A tryptophan, the only one in the target, sat at one side of the site studied on this nuclease from Sphingomonadaceae. Next in sequence came an aspartate-bearing loop and a helical stretch in which alanines and a proline lay among arginines. The binder was an 80-residue minibinder with an N-terminal loop and two helices. All structures and effects on binding were computed rather than measured, with each variant ranked by the interface of its predicted complex.

Target sequence: MSLIIIAAAALAGCTVTDGDTIRCNGERIRLLGVDAPDDPGNSRCRPVPKPGAICDRQRAAASMASLQRIMAGPLSIERVGTDPYGRTLAMVYAQGRSLSCQQIEGGQAAYIARWDQDTRVARECPRAAASARR

Starting binder sequence: QEKEPDIAKDSPEYREYQRLKRKYNRAADNHLDELVELANAPDRSPSSPAARRARRAYRRQLRIRAKMKAVAERYERKQQ

Folding the sequences together gives this model.
Amino acid sequence: MSLIIIAAAALAGCTVTDGDTIRCNGERIRLLGVDAPDDPGNSRCRPVPKPGAICDRQRAAASMASLQRIMAGPLSIERVGTDPYGRTLAMVYAQGRSLSCQQIEGGQAAYIARWDQDTRVARECPRAAASARR
Amino acid sequence: QEKEPDIAKDSPEYREYQRLKRKYNRAADNHLDELVELANAPDRSPSSPAARRARRAYRRQLRIRAKMKAVAERYERKQQ
Repeated sequence: MSLIIIAAAALAGCTVTDGDTIRCNGERIRLLGVDAPDDPGNSRCRPVPKPGAICDRQRAAASMASLQRIMAGPLSIERVGTDPYGRTLAMVYAQGRSLSCQQIEGGQAAYIARWDQDTRVARECPRAAASARR
Repeated sequence: QEKEPDIAKDSPEYREYQRLKRKYNRAADNHLDELVELANAPDRSPSSPAARRARRAYRRQLRIRAKMKAVAERYERKQQ
């Protein structure tokens, strides 16, 4: 019974926080292997931008809107860990494709290899990951 | 996003860990390049040359990650 769960589990009750983060029924979920642009008012951008952050209001809004569109419909999740801030690190799938791959394919996030546990994102979309690598 | 071991920056283990991390990043880039080559290959079967290269590149990056873990564990033992 429990080992069937190695397949992705169903997700419901989700809203978008930003271009790489969603909240589903109280669970904060960070999309594996990708880094979306941040709104300049975000703590990653103030008082000075964290290394690697892209602080751009229009790009952050576009990335968030993209995630809102691709997240429509049934979602499933493969949880792979947690970060120090209590967020679930996960692959989230819509219509058989990960949201991570869809965001980088759409130019809406960068690919970060050291955040891609077991190369889950790059194995799904190697060309997009290579084009979007930072 | 990913856990980093807490190693004192003035330790020799910190310098070795950072060197290995740079090697890991290069190996990850190479593995990604091999995955792209595999996606472009006319023969993508598991026995194909492109598939073998991709698996070899993946194993190399795993070995470097194992070395990074070993450095962190050696440091932790010294702190006890």

In the starting model, the binder's first helix laid L32, L35 and V36 against the target's helical stretch, while its D29 and D33 formed salt bridges with target R133. Binder Q1 lay against the target's tryptophan, W115, and binder R65, on the second helix, paired with target D118. Each design was made from and compared with the incumbent, the best design up to that point, beginning with the starting sequence.

The E2S+L32W design scored far below the starting binder. Binder E2 had only grazed target R114 and W115, whereas binder L32 had nestled among target Y111, P126, A129, A130 and R133. The variant could not be placed reliably on the target. An indole was plausibly too large for the space around the leucine, although its effect was not separated from that of E2S.

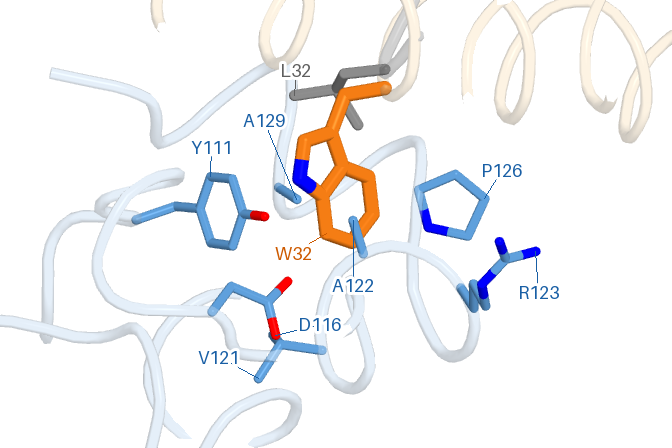
Binder L32W, overlaid on the earlier pose, with the old side chain in gray, the new one in orange and target residues including Y111, P126 and A129 in blue. Throughout, dashed lines are the polar contacts of just the one model drawn; the text goes by what most predictions agree on, which may be fewer bonds.

L32M alone was predicted to bind much more weakly. Methionine is hydrophobic and close to leucine in size, yet the prediction no longer settled on a dependable binding mode. This suggested that the hollow between target Y111 and P126 favored the branched shape of leucine over a more flexible, linear side chain. The starting binder remained the incumbent.

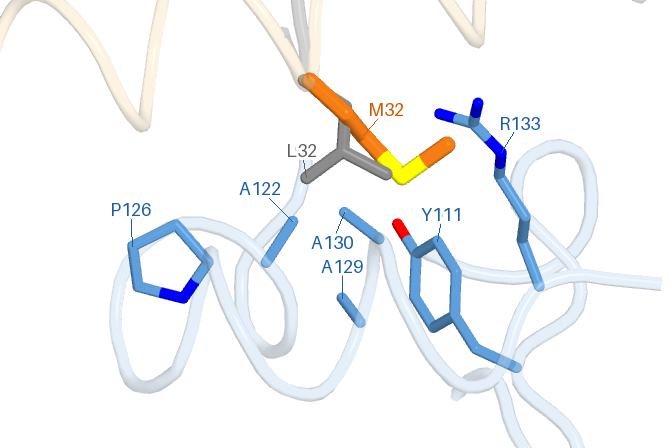
Binder L32M among target Y111, A122, P126, A129, A130 and R133.

With H31S+D33E, both in the first helix, predicted affinity was essentially unchanged, and neither mutation was kept. Serine retained little of the histidine's contact with target T119, and glutamate did not reproduce the aspartate's salt bridge to target R133. Binder L32 also lost some packing, while binder K3 gained a main-chain hydrogen bond with target T82 and binder A39 settled against target R127. The gains may have offset the losses.

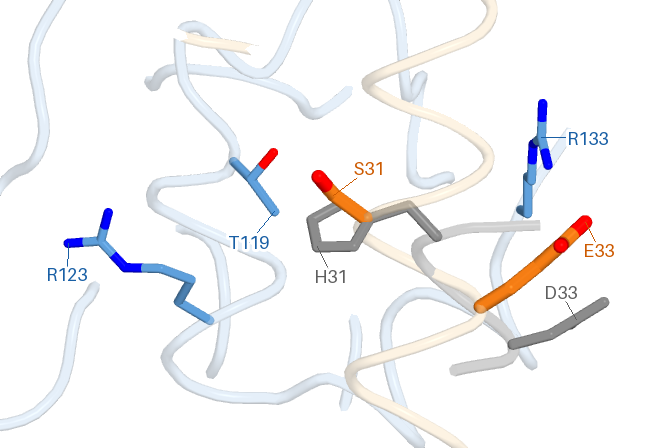
Binder H31S+D33E with target T119, R123 and R133.

H31Y+E73R ranked far worse than the incumbent. Binder Y31 lay against target T119, as the histidine had, and extended to target R123, while binder Q1 lost contact with target R30. Position 73, in the second helix, made no lasting contact with either side chain. These modest changes did not explain so large a drop.

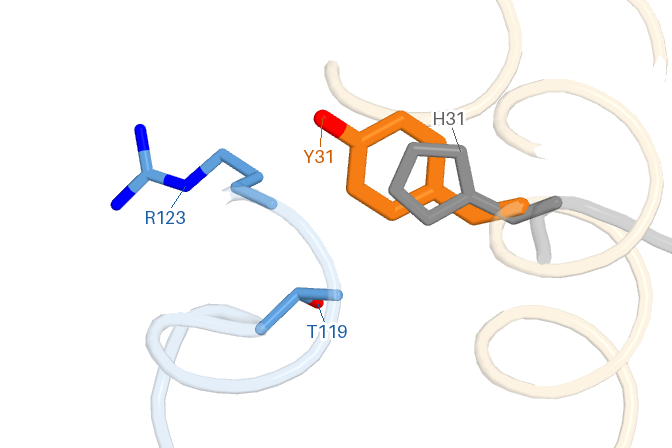
Binder H31Y beside target T119 and R123.

A pair of second-helix mutations, Y58R+Q61Y, was expected to reduce affinity greatly. Both original residues had only brushed the target. Binder Y61 now rested on target D118 and T119 and hydrogen-bonded to the latter, while binder R58 formed a salt bridge with target D118 but came close to target R123. Repulsion between the arginines may have outweighed the new contacts, though this design could not assign the loss to either mutation.

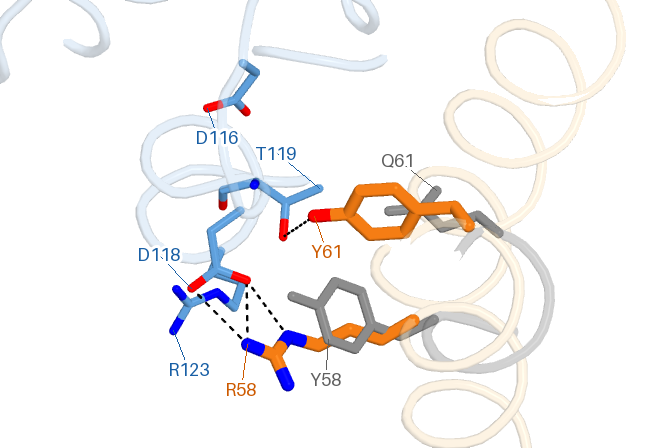
Binder Y58R+Q61Y with target D116, D118, T119 and R123.

Q1I+Q61Y scored above the starting binder and became the incumbent. At the N terminus, isoleucine kept the glutamine's contacts with target R30 and W115 and added nonpolar packing against target L89. Where binder Q61 had scarcely reached target T119, the tyrosine covered both D118 and T119 and hydrogen-bonded to the D118 backbone. Binder K3 and H31 also gained hydrogen bonds, to target T82 and T119 respectively. Either mutation could have contributed, but Y61 was evidently compatible with a better rank when Y58 was retained.

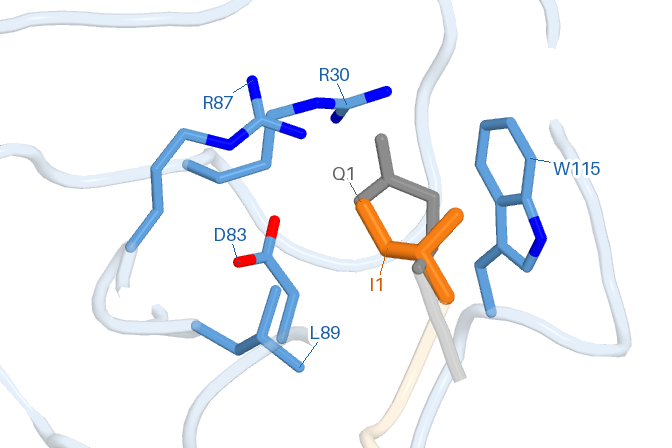
Binder Q1I with target R30, D83, R87, L89 and W115.

Predicted affinity decreased with A28L, in the first helix, and the alanine was retained. It had lain just within reach of target A113 and T119. Leucine made fuller contact with A113, but binder L32 lost its packing against target Y111, binder H31 left target R123, and binder K3 lost its bond to target T82. The added bulk probably nudged the binder out of its seat.

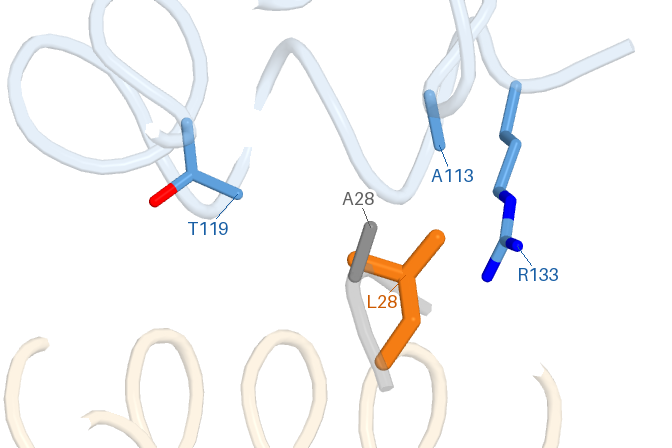
Binder A28L near target A113, T119 and R133.

D29E, at the next position along the helix, was predicted to bind more tightly and was carried forward. Glutamate preserved the salt bridge to target R133 and also lay against target A113. Binder L35 gained contact with target P126, although the hydrogen bond between binder K3 and target T82 was lost. The extra methylene apparently let the side chain rest on the surface while still reaching the arginine.

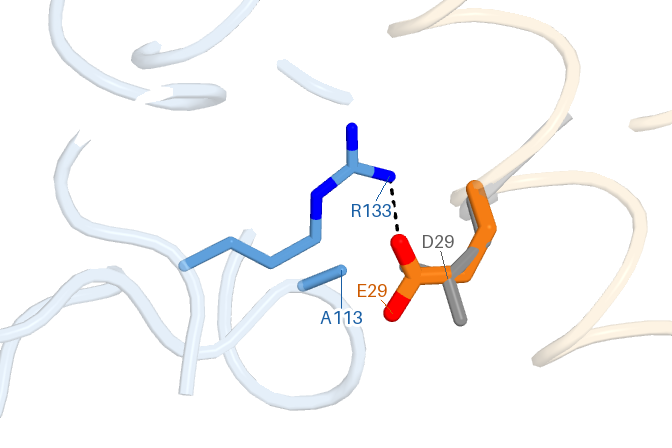
Binder D29E with target A113 and R133.

The K3A+A28L design ranked far worse than this new incumbent. Alanine at binder position 3 gave up the lysine's packing against target D83 and P84, and binder L28 merely skimmed target T119. Binder E29 lost contact with target A113, and binder L32 with target Y111 and A122. Both designs containing A28L thus loosened the packing of L32, but the share of the loss due to K3A remained unknown.

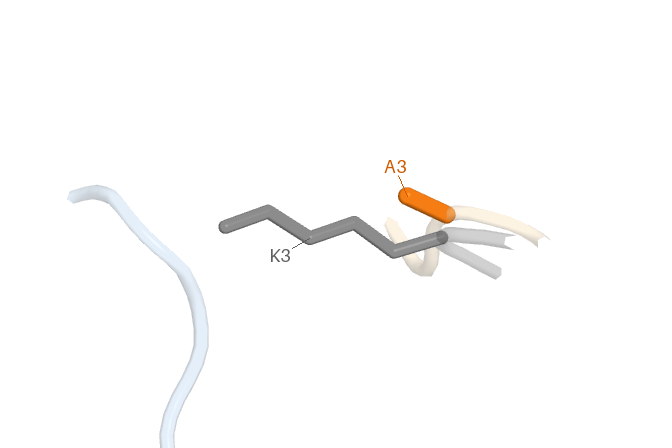
Binder K3A, with the earlier binder overlaid on the new pose.

I1Q+Y24K was expected to enhance affinity, and it replaced the incumbent. In the first helix, Y24 had made no persistent contact, whereas the long, flexible lysine donated a hydrogen bond to the backbone of target R114. Neighboring binder N25 came to rest on the same arginine, and binder K3 regained its bond to target T82. The restored Q1 kept contact with target L89 and W115, though not R30. The contacts pointed toward K24 without isolating it, and isoleucine at position 1 appeared dispensable.

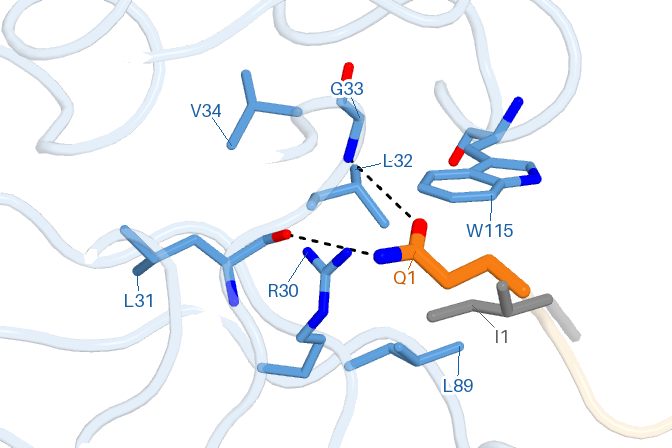
Binder I1Q with nearby target residues including R30, L89 and W115.

R65Y scored about level with the incumbent and was not adopted. The salt bridge from this second-helix position to target D118 gave way to glancing contact with target Q117 and D118. The charge pair therefore seemed to add little, perhaps because binder Y58 and Y61 already engaged the same aspartate.

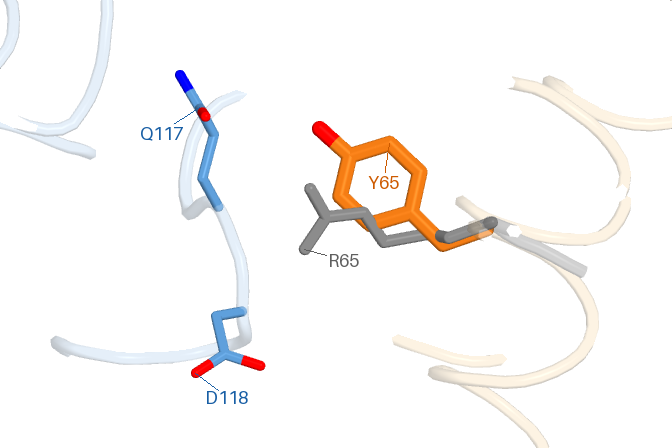
Binder R65Y beside target Q117 and D118.

N25L left predicted affinity about where it was, so the asparagine stayed. Leucine extended this first-helix residue's packing from target R114 to A113 as well. However, binder K24 lost its hydrogen bond to target R114, and binder Y58 disengaged from target D118. The added nonpolar contact may have roughly balanced these losses.

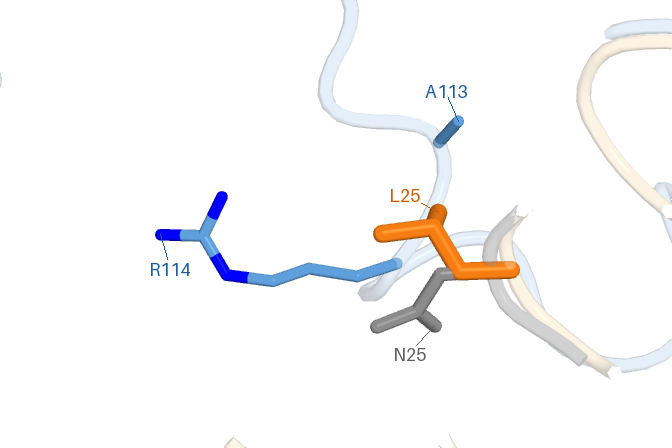
Binder N25L with target A113 and R114.

The Y58E design ranked alongside the incumbent without displacing it. Tyrosine had lain against target D118 and hydrogen-bonded to it, whereas glutamate formed a salt bridge with target R123. Binder H31 gained packing against target T119 as binder Y61 lost it, and binder E2 lost a hydrogen bond to target Q117. Tolerance of an acid here was consistent with the proposed repulsion between binder R58 and target R123.

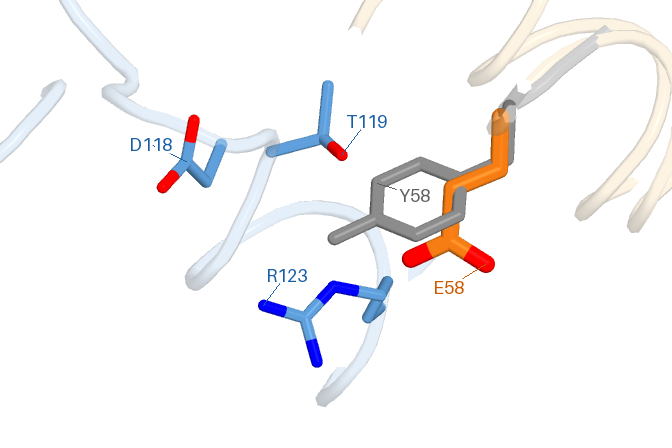
Binder Y58E with target D118, T119 and R123.

Predicted affinity decreased sharply with H31T+L32D. In the incumbent, binder H31 hydrogen-bonded to target T119 and leaned on target R123, while binder L32 filled the largely nonpolar hollow. No credible complex was obtained for the variant. The cost of burying a carboxylate was a likely cause, in keeping with the other replacements of L32, although H31T could also have contributed.

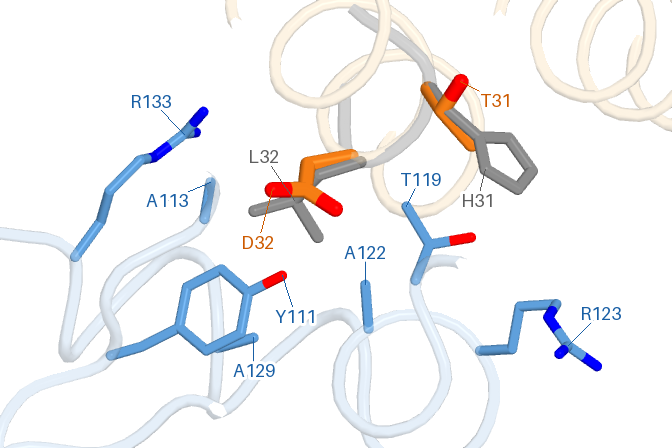
Binder H31T+L32D, overlaid on the earlier pose, with target residues including Y111, T119, R123 and R133.

Q1H+L35F scored far below the incumbent. Binder Q1 had contacted target L89 and W115, and binder L35, a helical turn from L32, had fitted against target A122, R123 and P126. The variant's placement was too uncertain for new contacts to be read. A rigid phenyl ring may have crowded the closely apposed helices, but an effect of the histidine could not be excluded.

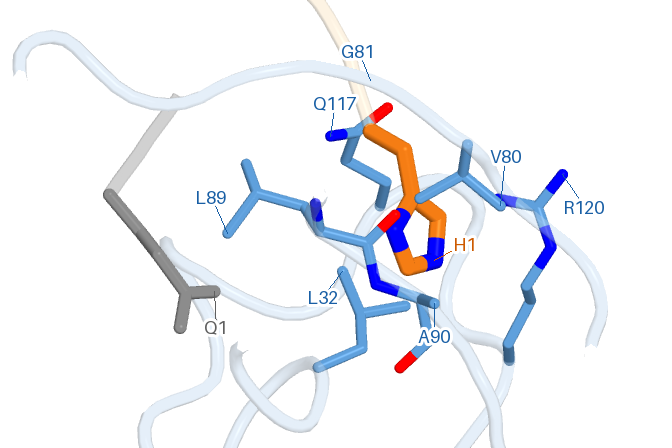
Binder Q1H, overlaid on the earlier pose, with target residues including L89, Q117 and R120.

N40W+Y58N was predicted to bind far more weakly. It replaced the first-helix asparagine that hydrogen-bonded to target R127 and the second-helix tyrosine that engaged target D118, and it yielded no well-defined binding mode. Because position 58 had tolerated glutamate, the bulky tryptophan was the more suspect mutation, although neither was tested alone.

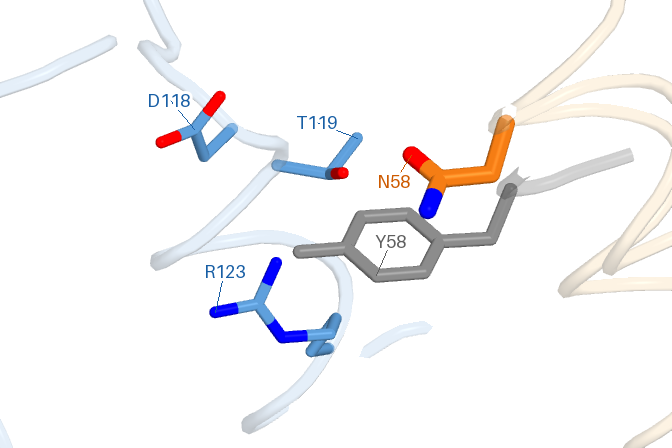
Binder Y58N with target D118, T119 and R123.

K3Q, in the N-terminal loop, was expected to have little effect on affinity and was not retained. Glutamine kept the main-chain hydrogen bond to target T82 and the packing against target D83, and added contact with target P84. Binder K24 meanwhile lost its bond to target R114. Neither a backbone bond nor side-chain packing requires a positive charge, which may explain the tolerance.

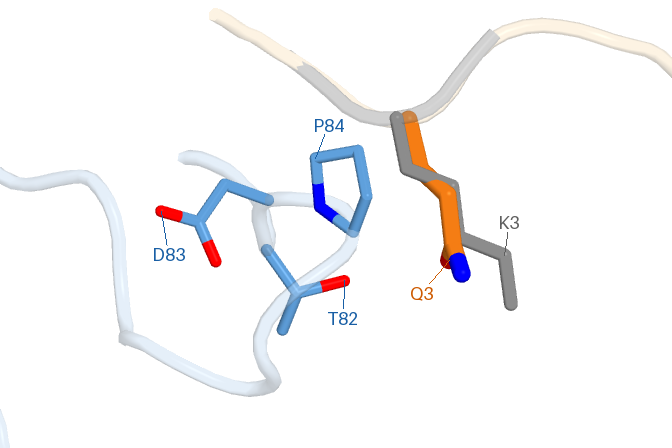
Binder K3Q with target T82, D83 and P84.

E2H ranked about the same as the incumbent, which stayed in place. Histidine lay against target Q117 as the glutamate had, but without the hydrogen bond, and the bond from binder K24 to target R114 was again absent. Neither polar contact appeared decisive for the ranking.

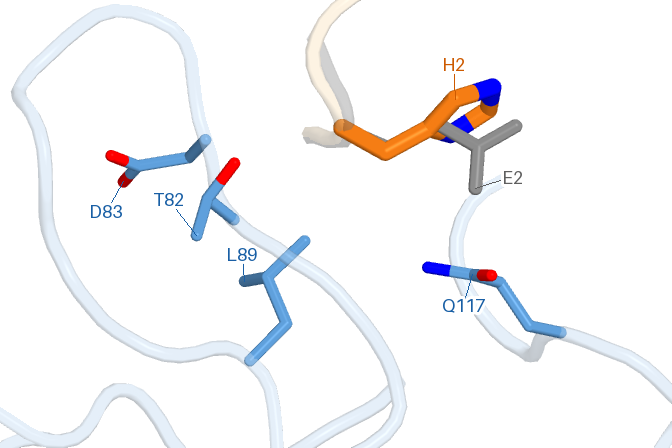
Binder E2H with target T82, D83, L89 and Q117.

The best design overall was the one produced by I1Q+Y24K. With position 1 back to glutamine, it differed from the starting binder by Y24K+D29E+Q61Y. It ranked far better than the start, and its interface was predicted with confidence.

Final binder sequence: QEKEPDIAKDSPEYREYQRLKRKKNRAAENHLDELVELANAPDRSPSSPAARRARRAYRRYLRIRAKMKAVAERYERKQQ

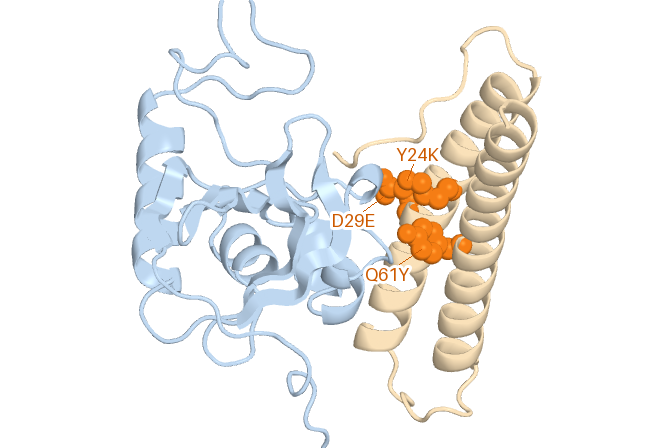
The whole final complex, with the target in pale blue, the binder in pale orange and the side chains that differ from the start as orange spheres.

Taken together, the predictions favored a binder helix presenting compact aliphatic side chains to the patch formed by target Y111, A122, P126, A129 and A130. Leucine at binder position 32 was the clearest preference, since even methionine ranked far worse, and L35 and V36 continued that surface. Beside it, the predictions favored alanine over leucine at position 28, and glutamate over aspartate at position 29, facing target R133. They also supported a tyrosine at position 61 over target D118 and T119 and a lysine at position 24 near target R114, although each entered with a second mutation and the lysine's hydrogen bond was lost in several designs at no evident cost.

The edges of the interface were more permissive, with binder positions 2, 3, 25, 33, 58 and 65 each accepting a substitution, and position 31 accepting serine. The changes most clearly disfavored were replacement of L32 and added bulk at position 28. On the weaker evidence of paired mutations, the predictions also argued against tyrosine at 31, large aromatic residues at 35 or 40, truncation of K3 to alanine, and a positive charge at position 58 beside target R123.